# Shaping a nanobody to a PqqD family protein

The target is a small PqqD family protein from Lachnospiraceae. Its binding site combines a largely hydrophobic helical surface with a polar edge formed by loops and a short strand.

Target sequence: METCRRVKIAVRRHVMYKRRERPYQKIKNDTRTLVLAGDQKSIIILNETAFVIWETCDGLNLRELVKKILELYKLPEEEYQATIENDCQNILTYLAENGLIKEYH

Starting nanobody: EVKLVESGGGLVQPGGSLRLSCAASGSTFNIDAIGWYRQTPGKQRDLVADIRFRVIKNYGDSVKGRFTISRDNTKNTVYLQMNSLKPEDTAVYYCYGLSVGGREYWGQGTQVTVSS

The predicted pose of the binder on its target:
């Protein structure tokens, strides 16, 4: 268990995220944003959290992204790092599935 | 799918307190904004409070300083502590979740009545 967890962490340190530009429109009087997905046909919706991560992730690995999110919200790393990392990973997966970001090395 | 279940509503006197609970079940890891809306008959639902990124708390102007939202990180449960209740807080309170993809999830609602 310990060894497997350490290997997963090391692998994620080398994965970088590239933000893909997509037409979008923030919904008036709402926290949601409409985005044209990577297939250039589907309209998807991002909540505020997903939009922030999409705006922030370009050129970063997961650890760097988590650090930026913690700084943006003035959250202590010791208490919140694991929670924010898990949420970022889930959101990055959703963004990638919809063609809003790409992983690279 | 996500399921949200509220509890803790009831009748209370002005100046009193209530604590609402919302238990979330199902595939909840995609829900990164969860909280409470309230609705009186004939009006739109108004934001009472939510938690975003599991930790960032937001409140409607009319409840700031009186209501506190919290989340138990070991449970999929969100709480709303309502203090110094006023007759204008009378409403149906709905637990609300917003997925990463913008899909809304609503509980069934719980009635809060503030009256003598």
């Amino acid at each position: 268990m310990e060894t497997c967890r350490r290997v997963k962490i090391a692998v994620r340190r080398h994965v970088m995220y590239k933000r893909r530009e997509r037409p979008y429109q923030k919904i008036k009087n709402d926290t949601r944003t409409l985005v044209l997905a990577g297939d250039q046909k589907s309209i998807i919706i991002l909540n505020e959290t997903a939009f922030v991560i999409w705006e922030t992730c370009d050129g970063l690995n997961l650890r760097e992204l988590v650090k930026k999110i913690l700084e943006l919200y003035k959250l202590p790393e010791e208490e919140y790092q694991a929670t924010i990392e898990n949420d970022c990973q889930n959101i990055l997966t959703y963004l990638a599935e919809n063609g809003l970001i790409k992983e690279y090395h | 799918e996500v399921k949200l279940v509220e509890s803790g509503g009831g009748l209370v006197q002005p100046g009193g307190s209530l604590r609402l609970s919302c238990a979330a079940s199902g595939s909840t890891f995609n829900i990164d904004a969860i909280g409470w809306y309230r609705q009186t008959p004939g009006k739109q639902r108004d934001l009472v409070a939510d938690i975003r990124f599991r930790v960032i708390k937001n409140y409607g102007d009319s409840v700031k300083g009186r209501f506190t939202i919290s989340r138990d990180n070991t449970k999929n449960t969100v709480y709303l502590q309502m203090n110094s209740l006023k007759p204008e807080d009378t409403a149906v309170y709905y637990c609300y979740g917003l997925s990463v993809g913008g899909r809304e999830y609503w509980g069934q609602g719980t009635q809060v009545t503030v009256s003598s």

Numbering runs sequentially along each chain and follows no antibody scheme. All structures and binding changes here are computational predictions, not experimental observations. Each design is made from, and compared with, the best one so far, called the template. The changes are always in the nanobody.

## CDR1, CDR2 and the target's helices

What happens when aspartate 32 goes to asparagine in CDR1 and phenylalanine 53 to tryptophan in CDR2? The design is predicted to bind better and becomes the template. Asn32 keeps the hydrogen bonds to the target's Asn47 and Thr49 while shedding a charge. Trp53 covers the same patch as phenylalanine, including the target's Ile53, Ile69 and Ile84, but also reaches Val52, Asp87 and Ile91 and hydrogen bonds to Tyr73. The larger ring plausibly fills the site better, though either change could be responsible.

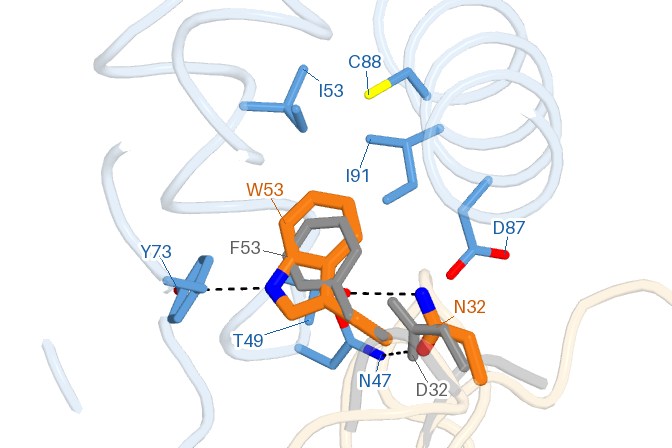
Phenylalanine 53 to tryptophan and aspartate 32 to asparagine, with old side chains gray, new ones orange and target residues, including Asn47, Thr49 and Tyr73, blue. These views use one predicted model apiece and draw its polar contacts as dashes; the text counts only contacts that most of the models share.

How about phenylalanine 29 to serine with arginine 54 to proline? Predicted binding is worse, so the template stays. Position 29 only grazes the target's Asn90 either way. Pro54 trades a salt bridge with the target's Asp87 for packing against Tyr73, Leu75 and Ile84, while Asn32 loses its hydrogen bond to Thr49. Here the new packing may not repay the lost polar contacts.

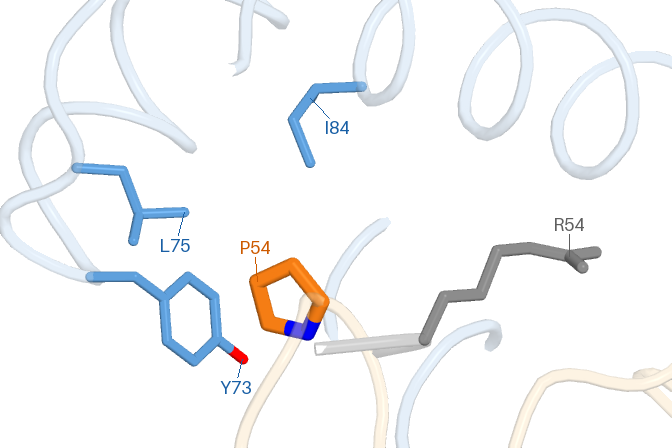
Arginine 54 to proline near the target's Tyr73, Leu75 and Ile84, with the old binder laid onto the new pose.

What if alanine 33 to proline accompanies arginine 54 to proline? This pair is predicted to bind far better and becomes the template. Pro54 again gives up the salt bridge, resting on the target's Tyr73 and Leu75, while Pro33 only brushes Thr31. The nanobody's Asn30 gains a backbone hydrogen bond to the target's Asn47 and packs against Ile91. Asn32 lets go of Asn47, and Trp53 switches its hydrogen bond from Tyr73 to Asp87. Proline restricts the backbone, so the pair may hold the loops in a favorable shape.

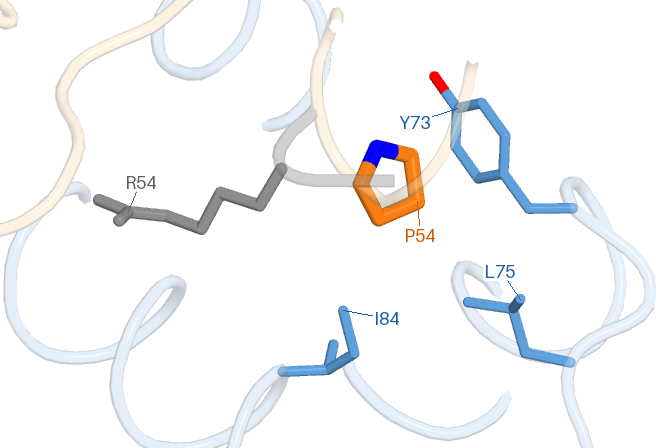
Arginine 54 to proline beside the target's Tyr73, Leu75 and Ile84, with the old binder overlaid on the new pose.

What does asparagine 32 to arginine do? Modelled binding is far worse. The arginine forms a salt bridge with the target's Asp87, but the hydrogen bond to Thr49 goes, as does the backbone bond from the nanobody's Asn30 to Asn47. The long side chain seems to reach its partner at the expense of CDR1's fit.

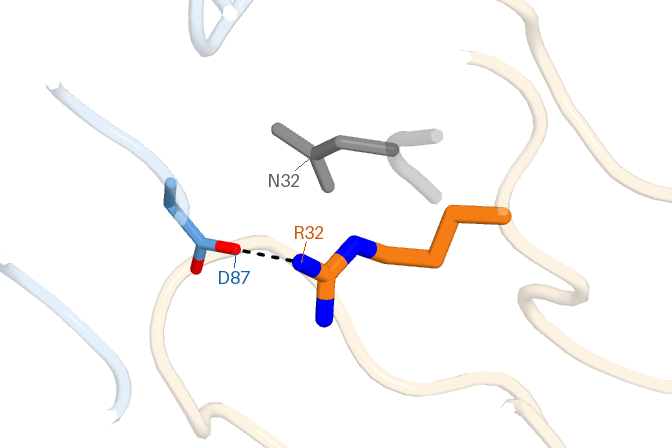
Asparagine 32 to arginine and the target's Asp87, with the old binder laid onto the new pose.

## Around the target's Asn47

In CDR3, what comes of glycine 101 to aspartate with glycine 102 to serine? The design is predicted to bind worse. Asp101, like the glycine, scarcely meets the target's Ile45 and Tyr94. Ser102 replaces a backbone hydrogen bond to the target's Arg32 with packing and with bonds to the backbone of Ile45, Leu46 and Asn47. Those contacts don't explain the loss, though the loop may need glycine's flexibility at 102 or dislike a negative charge at 101.

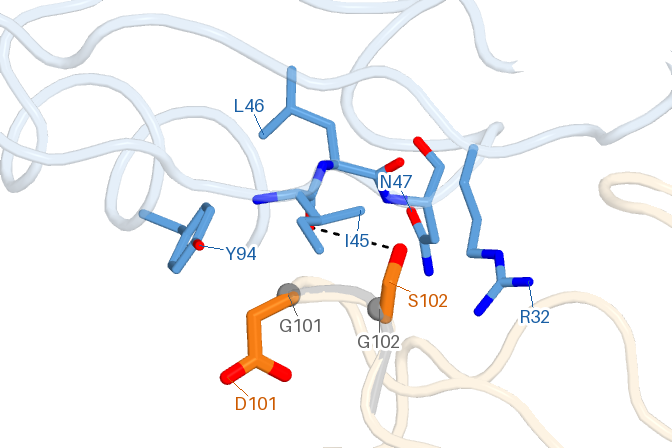
Glycine 101 to aspartate and glycine 102 to serine near the target's Arg32, Ile45, Asn47 and Tyr94.

Back in CDR2, how does isoleucine 56 to leucine fare? Predicted binding is about the same, and the template stands. Isoleucine lies against the target's Tyr73, whereas leucine finds no steady partner, suggesting that this contact contributes little.

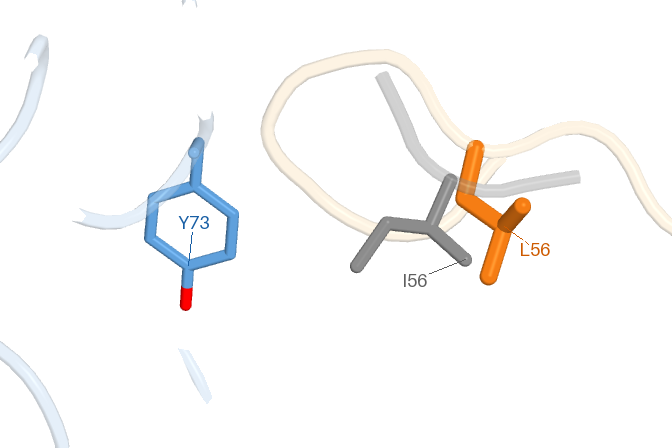
Isoleucine 56 to leucine beside the target's Tyr73.

What about phenylalanine 29 to isoleucine with leucine 98 to serine? The model predicts worse binding. Ile29 packs more closely on the target's Asn90, and the nanobody's Asn30 gains hydrogen bonds to Asn47 and Thr49. Ser98, however, is too short to keep leucine's packing against the target's Arg32, which may be the cost.

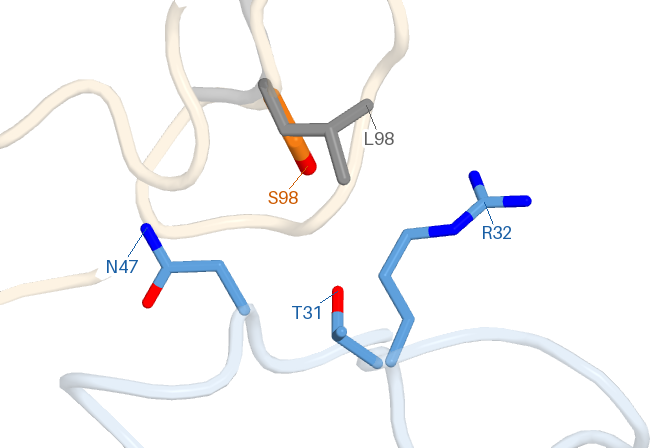
Leucine 98 to serine near the target's Thr31, Arg32 and Asn47.

What follows from asparagine 32 to glycine? Binding is predicted to be far worse. Glycine has no side chain to hydrogen bond with the target's Thr49. The nanobody's Ile31 moves in against Thr49, Asp87 and Ile91, while Asn30 loses its hold on Asn47 and Ile91. As with arginine, replacing Asn32 appears to rearrange CDR1.

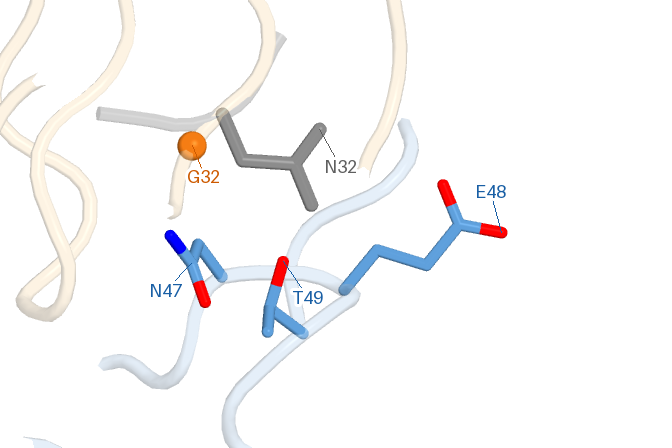
Asparagine 32 to glycine beside the target's Asn47, Glu48 and Thr49.

How does the nanobody take asparagine 30 to glycine with leucine 98 to asparagine? It is expected to bind far worse. Both new residues make backbone hydrogen bonds to the target's Asn47, but position 30 stops packing on Ile91 and position 98 on Arg32. Trp53 also loses the target's Ile53. Backbone bonds apparently cannot replace this packing, although the two changes can't be separated.

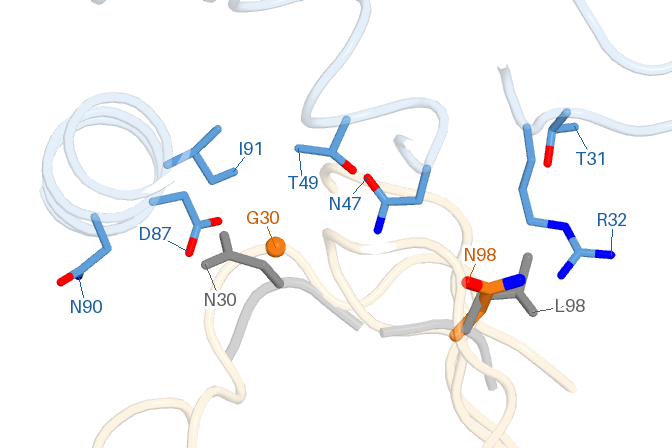
Asparagine 30 to glycine and leucine 98 to asparagine, with target residues including Arg32, Asn47 and Ile91.

And phenylalanine 29 to threonine with asparagine 30 to lysine? Predicted binding hardly moves, so the template is kept. Thr29 hydrogen bonds to the target's Asp87 and Asn90. Lys30 keeps the backbone bond to Asn47 but packs on Asn90 instead of Ile91, and Trp53 loses Ile84. The gains and losses may cancel.

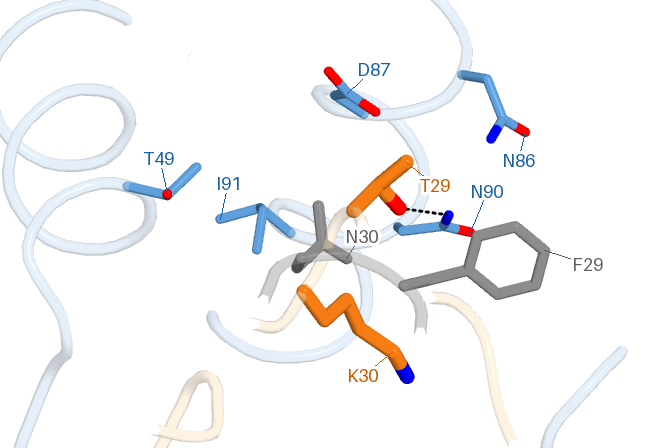
Phenylalanine 29 to threonine and asparagine 30 to lysine near the target's Asp87, Asn90 and Ile91.

## CDR3 and its neighboring loops

What is the effect of serine 99 to leucine with glutamate 104 to tryptophan? The prediction is far worse binding. Leu99 loses serine's backbone hydrogen bond to the target's Asn47. Trp104 gives up both the salt bridge and the packing with the target's Arg32, and Gly102 loses its bond to that arginine too. Bulky hydrophobic residues seem ill suited to this polar edge, at least together.

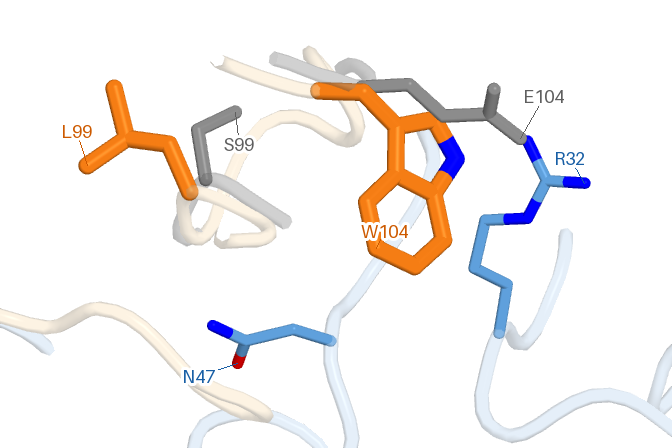
Serine 99 to leucine and glutamate 104 to tryptophan near the target's Arg32 and Asn47.

What does glycine 101 to arginine bring? The design is predicted to bind about as well as the template and is not carried forward. Arginine lies against the target's Tyr94, which glycine only skims. There is evidently room for a long side chain, with little reward.

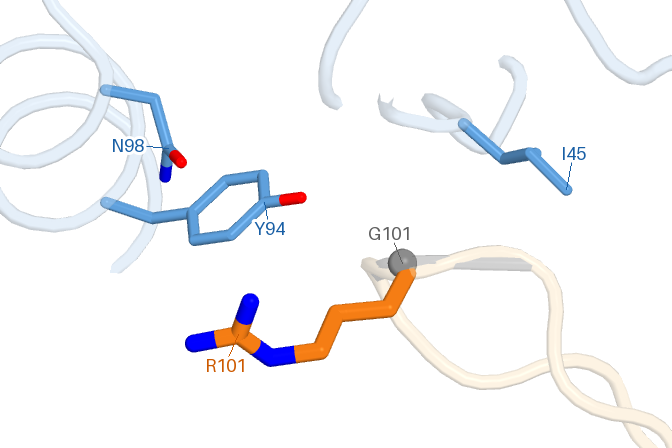
Glycine 101 to arginine near the target's Ile45, Tyr94 and Asn98.

How do asparagine 32 to lysine and serine 99 to threonine work together? Computed binding is far worse. Thr99 preserves the backbone bond to the target's Asn47, while Lys32 abandons Thr49 for a salt bridge with Asp87. The nanobody's Asn30 loses Asn47 and Ile91, and its Arg52 loses a salt bridge with the target's Glu48. The resemblance to arginine at 32 makes lysine the likelier cause.

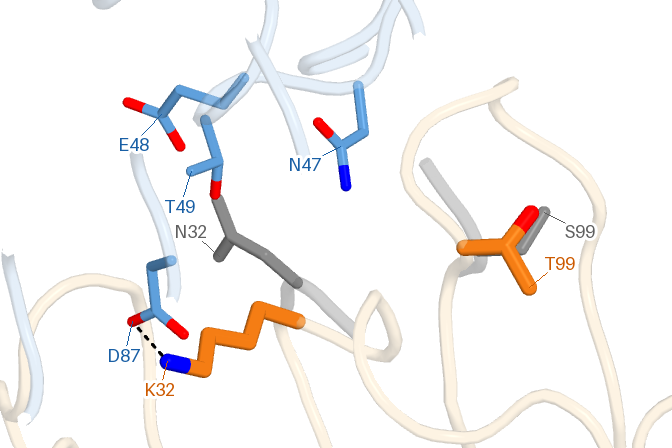
Asparagine 32 to lysine and serine 99 to threonine with the target's Asn47, Glu48, Thr49 and Asp87.

## The rim of the site

What does phenylalanine 29 to serine do alone? It is predicted to improve binding, and the design becomes the template. Neither side chain does more than graze the target's Asn90, but the nanobody's Asn30 now hydrogen bonds to it. Removing a little-used ring may let CDR1 settle. The same change was part of a pair that fared worse before Pro33 was present, so context seems to matter.

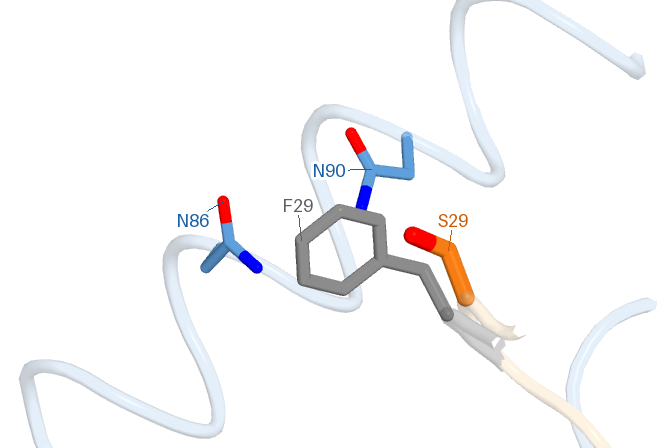
Phenylalanine 29 to serine near the target's Asn86 and Asn90.

What about arginine 52 to proline with glycine 101 to tyrosine? Predicted binding is far worse, and the complex cannot be placed with confidence, so the new contacts are unknown. Proline cannot make arginine's salt bridge to the target's Glu48 and may distort CDR2, though Tyr101 could also contribute.

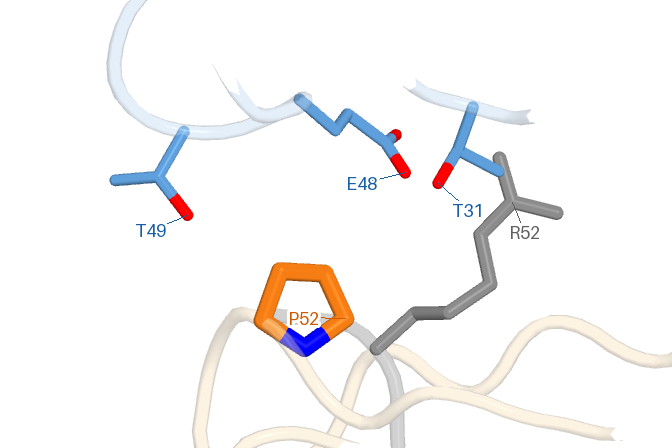
Arginine 52 to proline with the target's Thr31, Glu48 and Thr49.

Where do asparagine 30 to valine and glutamate 104 to lysine lead? Predicted binding is essentially unchanged, and the template remains. Val30 keeps the backbone bond to the target's Asn47 and the contact with Ile91, exchanging hydrogen bonds to Asp87 and Asn90 for packing on Thr49 and Asp87. Lys104 puts a positive charge beside the target's Arg32, where there was a salt bridge. Either that bridge matters little or valine offsets its loss.

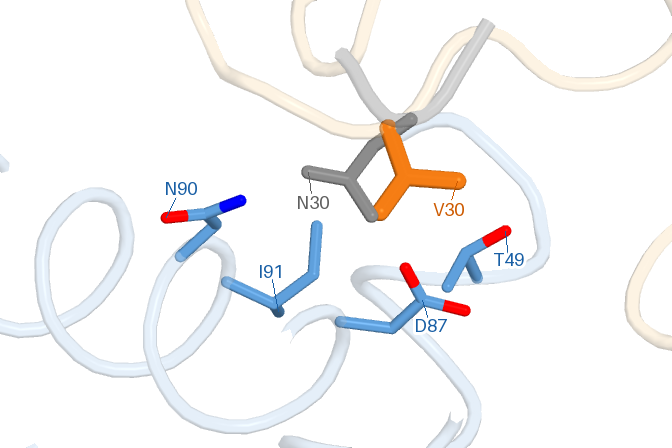
Asparagine 30 to valine among the target's Thr49, Asp87, Asn90 and Ile91.

What happens with proline 33 to aspartate and glycine 101 to arginine? The design is predicted to bind far worse. Arg101 packs on the target's Tyr94 and forms a salt bridge with Glu97. Asp33 only brushes Thr49, yet the nanobody's Asn30 loses its hydrogen bonds to Asn47, Asp87 and Asn90. Since Arg101 alone made little difference on the earlier template, the change at 33 is the likely cause, consistent with proline shaping CDR1.

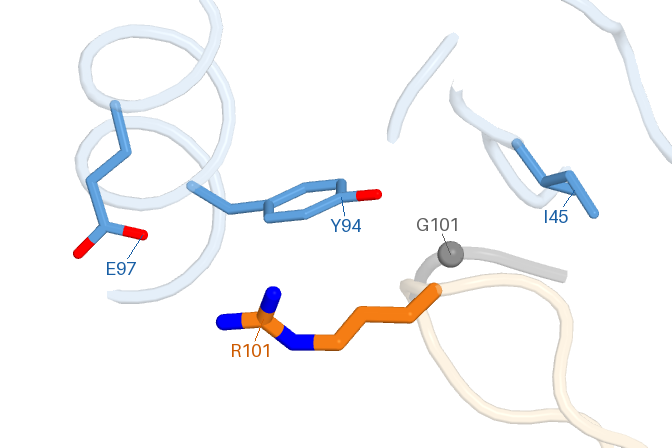
Glycine 101 to arginine near the target's Ile45, Tyr94 and Glu97.

## What this target wants

The best design carries Ser29, Asn32, Pro33, Trp53 and Pro54. It is predicted to bind far better than the starting nanobody, with a confidently modelled interface.

Final nanobody: EVKLVESGGGLVQPGGSLRLSCAASGSTSNINPIGWYRQTPGKQRDLVADIRWPVIKNYGDSVKGRFTISRDNTKNTVYLQMNSLKPEDTAVYYCYGLSVGGREYWGQGTQVTVSS

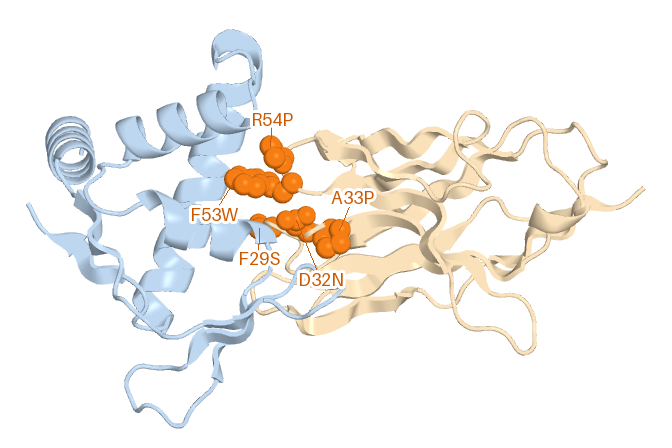
The whole final complex, with the target pale blue, the nanobody pale orange and side chains that differ from the start as orange spheres.

In CDR2, the predictions favor a large aromatic residue at 53 against the target's hydrophobic helices, Arg52 paired with the target's Glu48, and Pro54 when Pro33 is also present. In CDR1, they favor that proline, a small serine at 29, asparagine at 32 for the target's Thr49, and a side chain at 30 that packs against the target while its backbone holds Asn47.

In CDR3, the favored designs keep Ser99 and Val100 bonded through the backbone to the target's Asn47, with Val100 packed on Ile91 and Tyr94, and Leu98 and Gly102 against Arg32. Positions 56 and 101 show some latitude.

The predictions argue against glycine or long positive side chains at 32 and, less certainly because the changes came in pairs, against small polar residues at 98, proline at 52, aspartate at 33 and bulky hydrophobic residues at both 99 and 104. They favor keeping CDR1 seated against the target's Asn47 over reaching for a new salt bridge.